Tuning an antibody against a dihydroneopterin aldolase/epimerase domain

The surface this antibody covers is largely helical and rich in charge. It includes a short helix near the target's N terminus, a longer helix lined with glutamates, and neighboring loops and strands. The target is a dihydroneopterin aldolase/epimerase domain-containing protein from an Alphaproteobacteria bacterium. All structures and binding effects described here are computed, not measured.

Target sequence: MSESSPNSVERRNLISAHANTSMAVDFVTTFSGQISHSNGPEIATIKIDVRYVPDKLVMDMTPLPDYLMRLNDLAHYPLEKLAGVILEDLSNELVPRWLHVTAAIGDSANPICHSVSFEDRQPNWDNPTLLARLTSI

Starting antibody Fv: VH: DVQLQESGPGLVKPSQSLSLTCSVTGYSITNYDPWNWIRQFPGNKLEWMGYIDEDGDTYYNPSLKNRVSITRDTSKNQFFLKLNSVTAEDTARYYCTRLDKKNDYWGQGTLVTVSA VL: DIVMTQSQKFMSTSVGDRVSITCKASQNISNKLAWYQQKPGQSPKLLIYSASVRYTGVPDRFTGSGSGTDFTLTINNMKSEDLADYFCQQEKSLPFTFGAGTKLELK

Predicted starting complex, target first:
Amino acid sequence: MSESSPNSVERRNLISAHANTSMAVDFVTTFSGQISHSNGPEIATIKIDVRYVPDKLVMDMTPLPDYLMRLNDLAHYPLEKLAGVILEDLSNELVPRWLHVTAAIGDSANPICHSVSFEDRQPNWDNPTLLARLTSI
Amino acid sequence: DVQLQESGPGLVKPSQSLSLTCSVTGYSITNYDPWNWIRQFPGNKLEWMGYIDEDGDTYYNPSLKNRVSITRDTSKNQFFLKLNSVTAEDTARYYCTRLDKKNDYWGQGTLVTVSA
Amino acid sequence: DIVMTQSQKFMSTSVGDRVSITCKASQNISNKLAWYQQKPGQSPKLLIYSASVRYTGVPDRFTGSGSGTDFTLTINNMKSEDLADYFCQQEKSLPFTFGAGTKLELK
């Protein structure tokens, strides 16, 4: 099949970051965005929610819309594949202590809602008190 | 522990094809990040040859002029390099590698000599 | 292709010295630069990514600096185990390209 989708380098060049000045503390950074799935005349919105605990780098938010726009070229992916790609892009560029990515389709007017969540963390990091406050358990 | 290991013939005759295998243990090649081949010439110059991602999509260095193909066998957790129409200038140490900022995994490299 | 230039092939140094290895890109690559260390008989190992961020487990004596086209790897308090080849690699675009390397040697 055609390789019309952006490769990992093209996507990751749209992620920039700056040094974390609070490395001694675990804190959670959260951002949300949307991409549009266009398959013929139908347009669907995929919601992307990201939470992470920075290590050495904090993501710059200014170029984030460009990254999301480039992800539109992947909006035909199964939701599981799309969420996994976003996870690996952010994990590779930010190398966070903990990372959680959710991709979801559906709204109140849609009879079907579908969401996928992926998590990754550095092997020797754990902070269960912090994570317990973030989960809806 | 994750390990990458290259294998294949160490000697290839000119105009034939070079074929190498990268065997990966301790990590699945179907994860969401690409797997690379890099070679190192006599004199230490490094050249990125290409990568294959978890879906089997491939990206190649244009300098290889379509002589290169990278494939995989996910049931064996292996990926492969084929380089066609080799010459003495293809003599190098060939590495398989992840090239990842989180996980810097490299094989030991295997020397391939192209000689009559 | 982006050409990566390391102007010095060899550098003589002594244990305890401060050493700086330079790398120049043929076009702006912002901070998309990695440094690799390679000892004889070994594969390259990642030291620095994104121009200035140390890979996990890399000692503090290794620091990276620069952006755009001019980059420097600095080793403070040089140790004997730091004798190796050092390569820069641009992460900006495919094909990935490497500098020709700089070999650190004892005086």
């Amino acid at each position: 099949m055609s390789e019309s989708s952006p490769n990992s380098v093209e996507r990751r060049n749209l992620i920039s970051a700056h040094a974390n000045t609070s490395m001694a503390v675990d804190f959670v950074t959260t951002f949300s965005g949307q991409i549009s799935h266009s398959n013929g005349p139908e347009i669907a919105t995929i919601k992307i929610d990201v939470r992470y605990v920075p290590d050495k780098l904090v993501m710059d938010m200014t170029p984030l819309p460009d990254y999301l726009m480039r992800l539109n070229d992947l909006a035909h992916y199964p939701l599981e594949k799309l969420a996994g790609v976003i996870l690996e892009d952010l994990s590779n560029e930010l190398v966070p202590r903990w990372l959680h990515v959710t991709a979801a389709i559906g709204d109140s007017a849609n009879p079907i809602c579908h969401s996928v969540s992926f998590e990754d963390r550095q092997p020797n990091w754990d902070n269960p008190t912090l994570l317990a406050r973030l989960t809806s358990i | 522990d994750v390990q990458l290991q290259e294998s294949g013939p160490g000697l290839v005759k000119p105009s034939q094809s070079l074929s190498l295998t990268c065997s990966v243990t301790g990590y699945s090649i179907t994860n969401y990040d690409p797997w690379n081949w890099i070679r190192q010439f006599p004199g230490n110059k490094l050249e990125w040859m290409g990568y294959i991602d978890e879906d089997g999509d491939t990206y190649y260095n244009p300098s290889l002029k379509n002589r290169v193909s990278i494939t995989r066998d996910t049931s064996k957790n292996q990926f492969f390099l084929k380089l066609n129409s080799v010459t003495a200038e293809d003599t190098a140490r060939y590495y398989c590698t992840r090239l990842d900022k989180k996980n810097d995994y490299w094989g030991q490299g295997t020397l391939v000599t192209v000689s009559a | 292709d982006i050409v990566m230039t390391q102007s010095q092939k060899f550098m003589s140094t002594s244990v305890g010295d401060r050493v700086s290895i330079t790398c120049k890109a043929s076009q702006n690559i912002s901070n998309k630069l990695a440094w690799y260390q390679q000892k004889p008989g070994q594969s390259p190992k990642l030291l620095i990514y994104s121009a200035s961020v140390r890979y996990t487990g890399v000692p503090d004596r290794f620091t990276g600096s620069g952006s755009g086209t001019d980059f420097t790897l600095t080793i403070n308090n040089m140790k004997s185990e730091d004798l190796a080849d050092y390569f820069c690699q641009q992460e900006k675009s495919l094909p990935f390209t490497f500098g020709a390397g700089t070999k650190l040697e004892l005086k």

Antibody residues are marked HC for the heavy chain or LC for the light chain, and unmarked residues belong to the target. Numbering runs sequentially along each chain instead of following an antibody scheme. Each variant is built on and compared with the reference, the best design so far.

The first variant combines HC Lys101Arg with LC Lys32Arg, and predicted affinity rises. In CDR-H3, HC Arg101 does what the lysine did, resting against Asn92, hydrogen bonding to it through its own backbone and forming a salt bridge with Glu93. In CDR-L1, LC Arg32 keeps a salt bridge to Glu93 and hydrogen bonds to the backbone of Arg12 and Ile15, while a packing contact with Asn13 becomes a hydrogen bond. Arginine's extra donors may explain the gain, though neither mutation is tested alone. Both carry forward into the new reference.

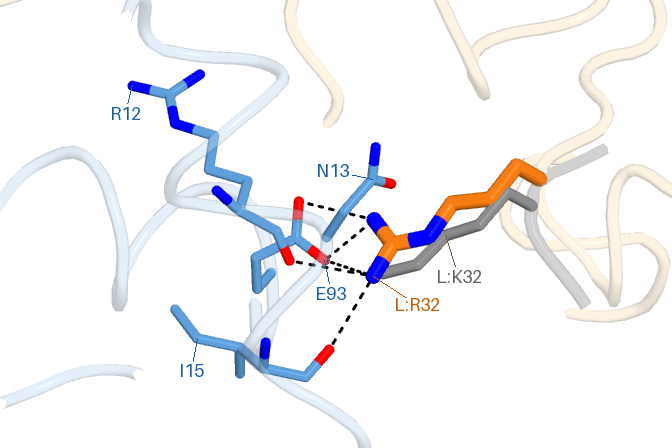
LC Lys32Arg beside Arg12, Asn13, Ile15 and Glu93, with the old side chain in gray, the new one in orange and target residues in blue. These views use one predicted model apiece and draw its polar contacts as dashes; the text follows the consensus of the predictions, so the two can differ.

HC Pro34Ser with LC Arg32Leu ranks far worse. The CDR-H1 serine, like the proline, only grazes Ser8. Leucine has no charge or side-chain donors, so the polar network of LC Arg32 shrinks to a faint contact with Asn13, probably the main cost. HC Asp33 also loses its salt bridge to Arg12.

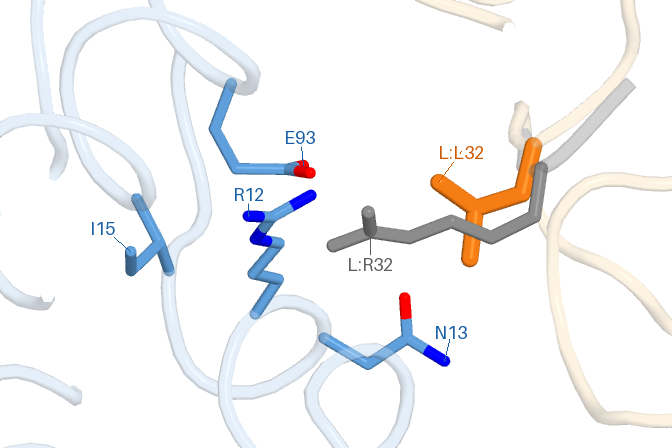
LC Arg32Leu with Arg12, Asn13, Ile15 and Glu93.

Pairing HC Asp100Val with HC Arg101Phe is predicted to diminish binding. Valine removes a negative charge close to Glu88 and packs against Asn92, which looks helpful. Phenylalanine keeps the Asn92 contacts but cannot form the salt bridge to Glu93, a loss that may outweigh that relief.

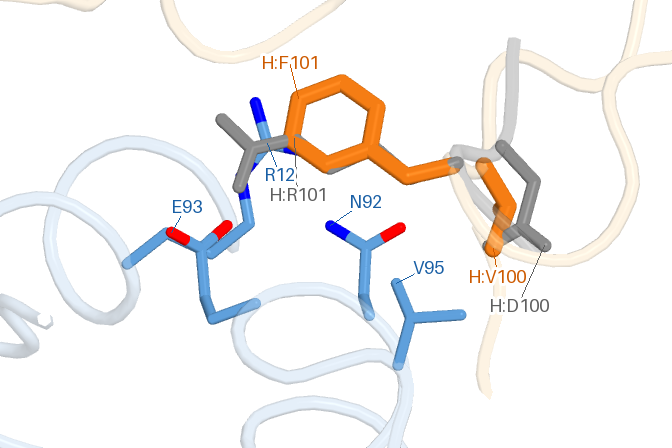
HC Asp100Val and HC Arg101Phe near Arg12, Asn92, Glu93 and Val95.

LC Arg32Tyr, LC Glu91Asp and LC Leu94Ile together bring a large predicted loss. Tyrosine bonds to the backbone of Asn13 but gives up Arg12, Ile15 and Glu93. In CDR-L3, isoleucine loosens the packing against Val9, while LC position 91 stays at the fringe of the interface with either acid.

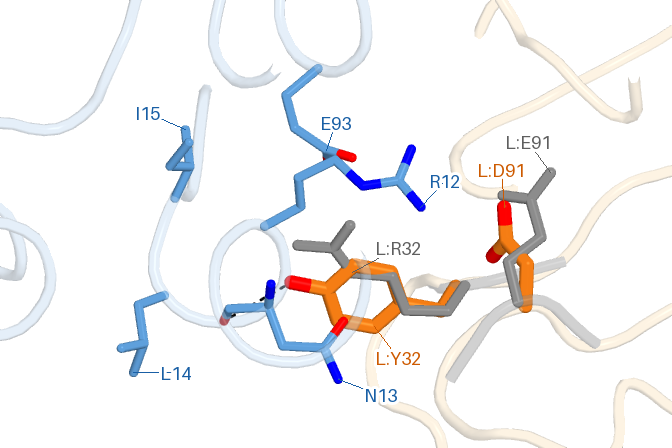
LC Arg32Tyr and LC Glu91Asp beside Arg12 through Ile15 and Glu93.

With HC Glu54Ser, HC Asp55Glu and LC Arg54Lys, predicted affinity is about unchanged. In CDR-H2, serine lets go of Val85, and the new glutamate lies against Lys81 without the aspartate's salt bridge. LC position 54 bonds to Lys56 through its backbone, which lysine does equally well. The reference stays.

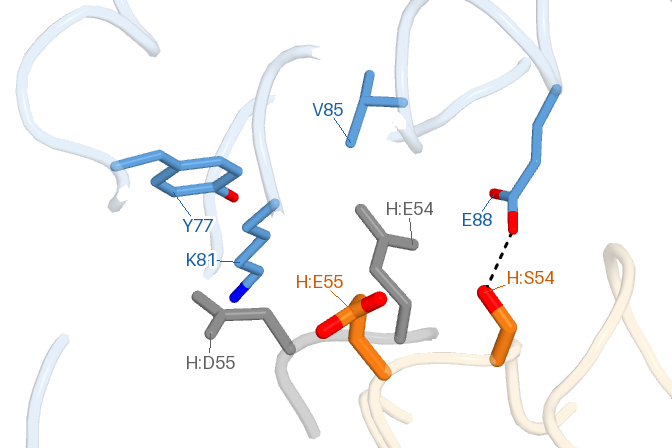
HC Glu54Ser and HC Asp55Glu with Tyr77, Lys81, Val85 and Glu88.

The predicted effect of HC Asp100Pro plus HC Arg101Lys is negative. Proline removes the charge near Glu88 and only brushes Asn92, while lysine retains the arginine's contacts. These local contacts do not explain the result. Proline may constrain the loop, and farther away HC Tyr51 loses its hydrogen bond to Ser8.

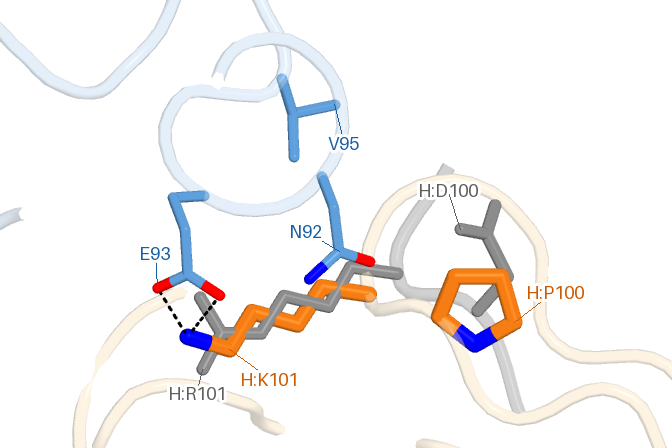
HC Asp100Pro and HC Arg101Lys beside Asn92, Glu93 and Val95.

A variant carrying HC Asp55Glu, HC Lys102Tyr and LC Arg32Asn ranks much worse. The glutamate keeps the salt bridge to Lys81. Tyrosine trades the lysine's salt bridge with Asp120 for broader packing on Ser91, Val95, Pro96 and Gln122 and a bond to the Pro96 backbone. Asparagine, though polar, seems too short to replace LC Arg32 and hardly reaches Asn13. Either loss of positive charge could contribute.

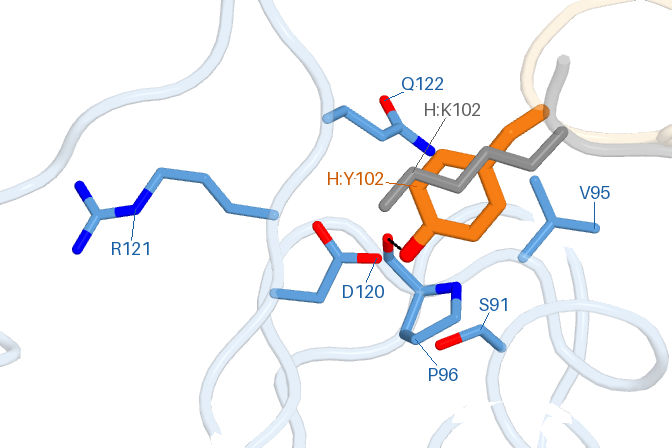
HC Lys102Tyr among Ser91, Val95, Pro96, Asp120 and Gln122.

When HC Arg101Ser joins LC Leu94Thr, predicted affinity falls steeply. Serine hydrogen bonds to the Asn92 backbone but loses the Glu93 salt bridge, and threonine makes no lasting contact where leucine covered Val9. HC Tyr32 also packs less extensively. Both smaller side chains appear to leave useful surface unengaged.

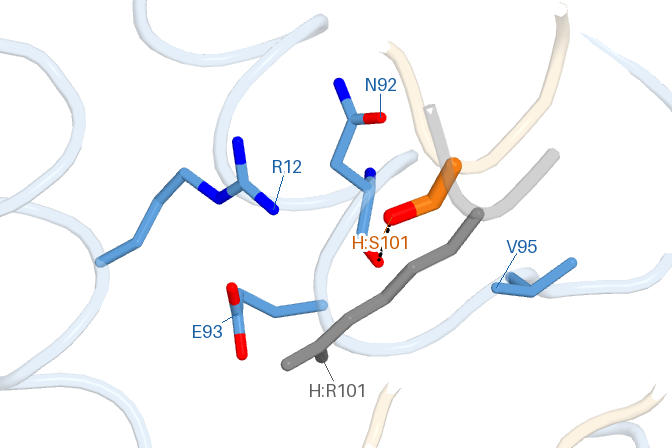
HC Arg101Ser near Arg12, Asn92, Glu93 and Val95.

HC Asp33Gln, LC Arg32Tyr and LC Leu94Phe are predicted to diminish binding greatly. Glutamine exchanges the Arg12 salt bridge for a hydrogen bond to Asp89, and phenylalanine covers Asn7 as well as Val9. Tyrosine again engages only Asn13. Since Val9 stays covered this time, suspicion falls on the missing LC arginine.

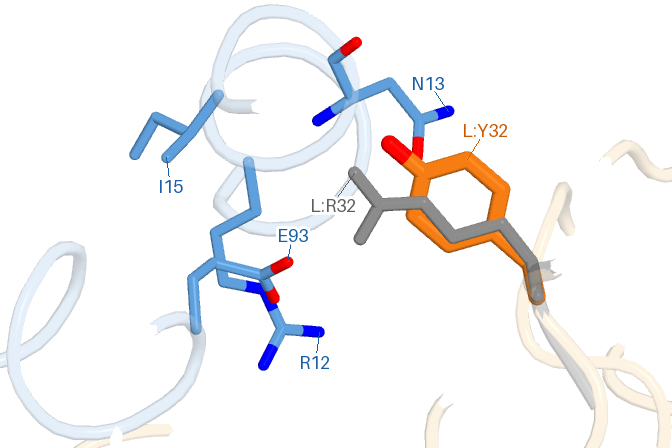
LC Arg32Tyr with Arg12, Asn13, Ile15 and Glu93.

Combining HC Tyr51Gly with LC Arg32Phe has a strongly negative predicted effect. The complex cannot be modelled reliably, so the new contacts are unknown. Chemically, glycine cannot supply the tyrosine's side-chain bond to Ser8, and phenylalanine offers none of the arginine's polar groups.

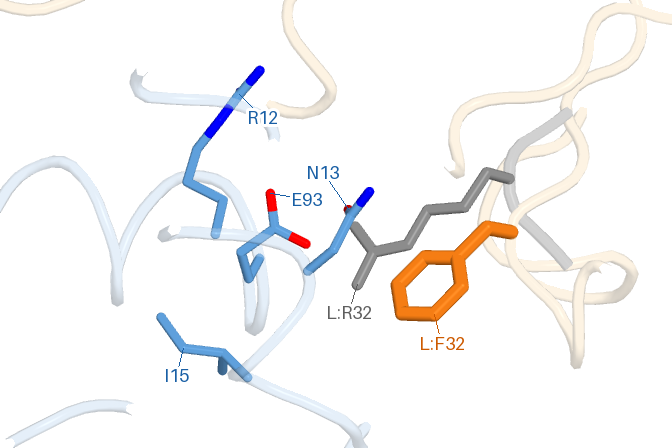
LC Arg32Phe with Arg12, Asn13, Ile15 and Glu93.

HC Tyr32Arg, HC Asp100Ser and HC Arg101Glu produce a large predicted loss. The CDR-H1 tyrosine lay across Lys81, Gly84, Val85, Glu88 and Phe118, whereas arginine covers just Gly84 and Glu88. Serine gains a hydrogen bond to Asn92, but HC Glu101 puts a negative charge beside Glu93, likely turning attraction into repulsion.

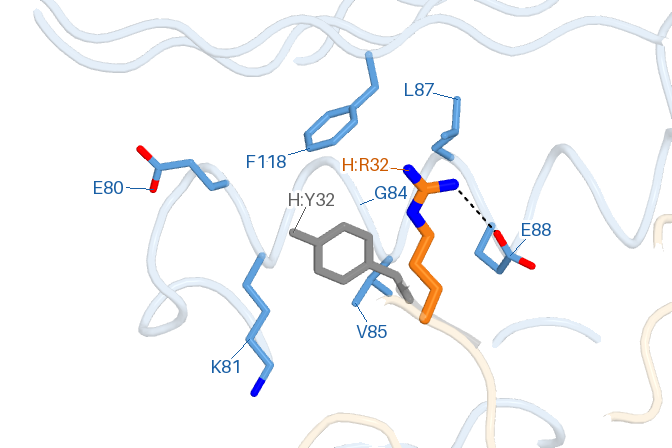
HC Tyr32Arg near Lys81, Gly84, Val85, Glu88 and Phe118.

LC Arg32Leu with LC Leu94Phe ranks far below the reference. No dependable binding geometry emerges to show what becomes of the contacts with Val9 or Glu93. The result does fit the other variants that give up LC Arg32.

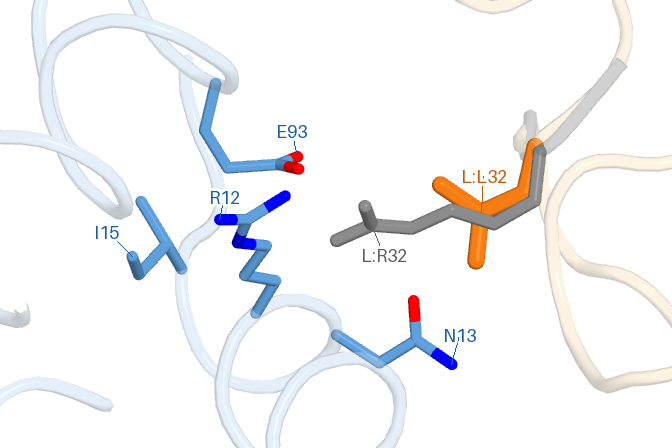
LC Arg32Leu beside Arg12, Asn13, Ile15 and Glu93.

With HC Arg98Met, LC Tyr49Leu and LC Leu94Arg, predicted affinity falls sharply. The original residues supply a salt bridge to Glu88, packing on Val95 and packing on Val9, respectively. The variant's placement on the target is too uncertain to show which disruption matters most.

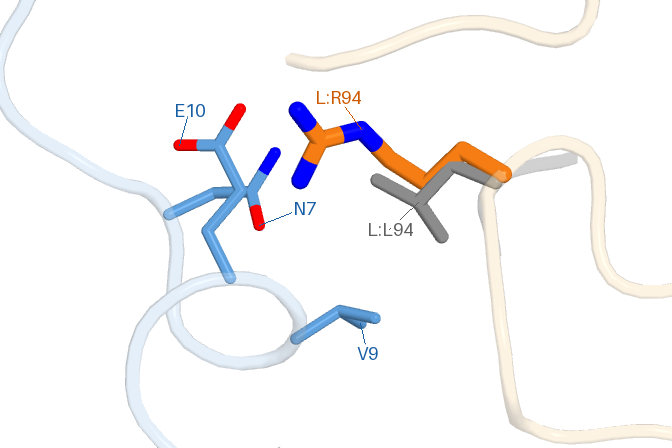
LC Leu94Arg laid onto the reference pose, near Asn7, Val9 and Glu10.

HC Asp33Tyr plus HC Tyr51Val ranks about level with the reference and is not kept. The salt bridge to Arg12 and the hydrogen bond to Ser8 both disappear, and the new tyrosine only skims Glu88. Those bonds may be dispensable, or removing the aspartate's charge from beside Glu88 may offset their loss.

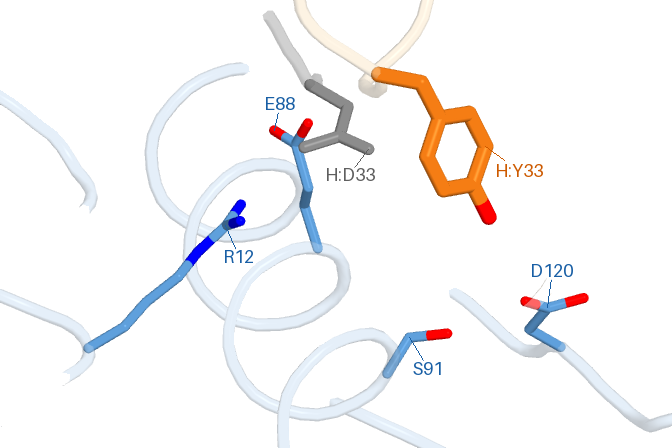
HC Asp33Tyr with Arg12, Glu88, Ser91 and Asp120.

HC Glu54Phe and HC Asp100Asn are predicted to boost binding. Where glutamate packed only on Val85, the phenyl ring spreads across Tyr77, Lys81 and Val85. Asparagine keeps roughly the aspartate's shape, drops the charge near Glu88 and hydrogen bonds to Asn92. Better packing and less repulsion from the acidic helix are both plausible causes. This variant becomes the reference.

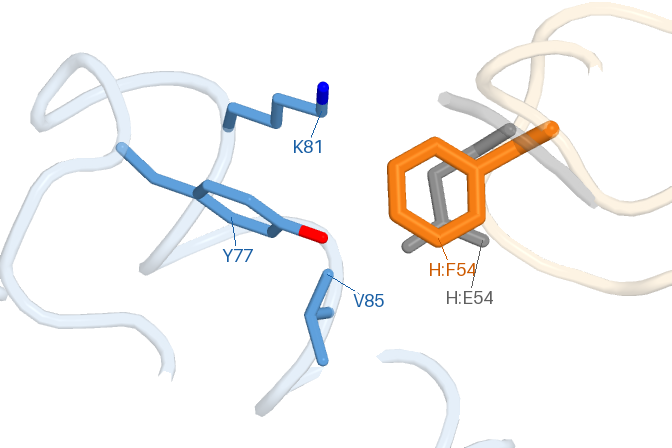
HC Glu54Phe with Tyr77, Lys81 and Val85.

For HC Arg101Asp with LC Tyr49His, the predicted effect is strongly negative. The aspartate gives up Glu93 and pairs with Arg12, which in turn loses its bridge to HC Asp33, so the new bond seems merely to replace an old one. Histidine retains little of the framework tyrosine's packing on Val95.

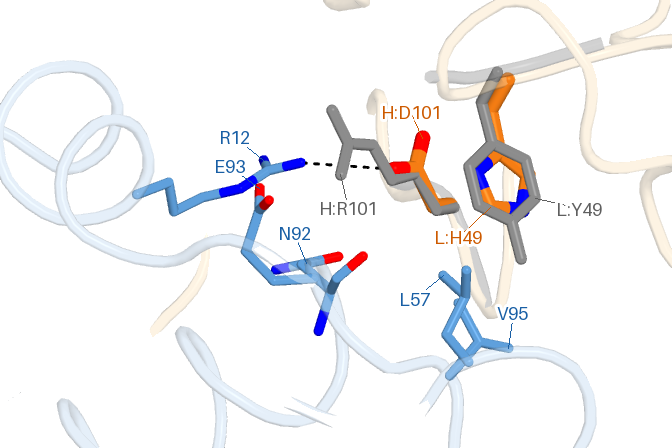
HC Arg101Asp and LC Tyr49His near Arg12, Leu57, Asn92, Glu93 and Val95.

HC Tyr27Phe, HC Pro34Asp and LC Glu91Asp yield a predicted gain. HC Asp34 hydrogen bonds to Ser8, which proline only grazed, and HC Asn100 picks up a bond to Glu88. HC position 27 and LC position 91 have little target contact before or after. The new bonds offer a likely explanation, but no mutation is isolated, and all three carry forward.

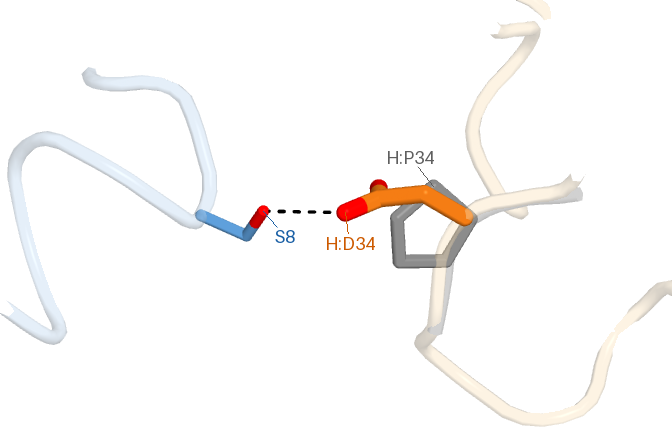
HC Pro34Asp beside Ser8.

That variant is the best overall and ranks far better than the start, with a confidently modelled interface. It carries HC Tyr27Phe, HC Pro34Asp, HC Glu54Phe, HC Asp100Asn, HC Lys101Arg, LC Lys32Arg and LC Glu91Asp.

Final sequence: VH: DVQLQESGPGLVKPSQSLSLTCSVTGFSITNYDDWNWIRQFPGNKLEWMGYIDFDGDTYYNPSLKNRVSITRDTSKNQFFLKLNSVTAEDTARYYCTRLNRKNDYWGQGTLVTVSA VL: DIVMTQSQKFMSTSVGDRVSITCKASQNISNRLAWYQQKPGQSPKLLIYSASVRYTGVPDRFTGSGSGTDFTLTINNMKSEDLADYFCQQDKSLPFTFGAGTKLELK

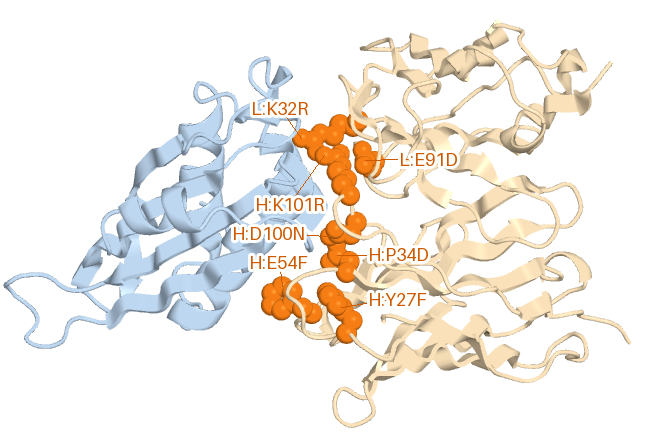
The final complex, with the target in pale blue, the antibody in pale orange and side chains that differ from the start as orange spheres.

Above all, the predictions favor long, positively charged side chains facing this target's acids. LC Arg32 and HC Arg101 meet Glu93, HC Arg98 meets Glu88, and HC Lys102 meets Asp120. LC Arg32 also donates hydrogen bonds to the stretch from Arg12 to Ile15. Around these charges, the favored design places aromatic rings at HC positions 32 and 54 against the long helix, a neutral amide at HC position 100 between Glu88 and Asn92, and a hydrogen bond acceptor at HC position 34 for Ser8. LC Leu94 and LC Phe96 give Val9 hydrophobic cover, as LC Tyr49 does for Val95.

The predictions argue against removing the positive charge at LC position 32 or HC position 101, putting an acid next to Glu93, or uncovering those valines. HC positions 33, 51 and 55 appear more tolerant. Because every variant changes several residues, these preferences are inferences, firmest where the same pattern recurs.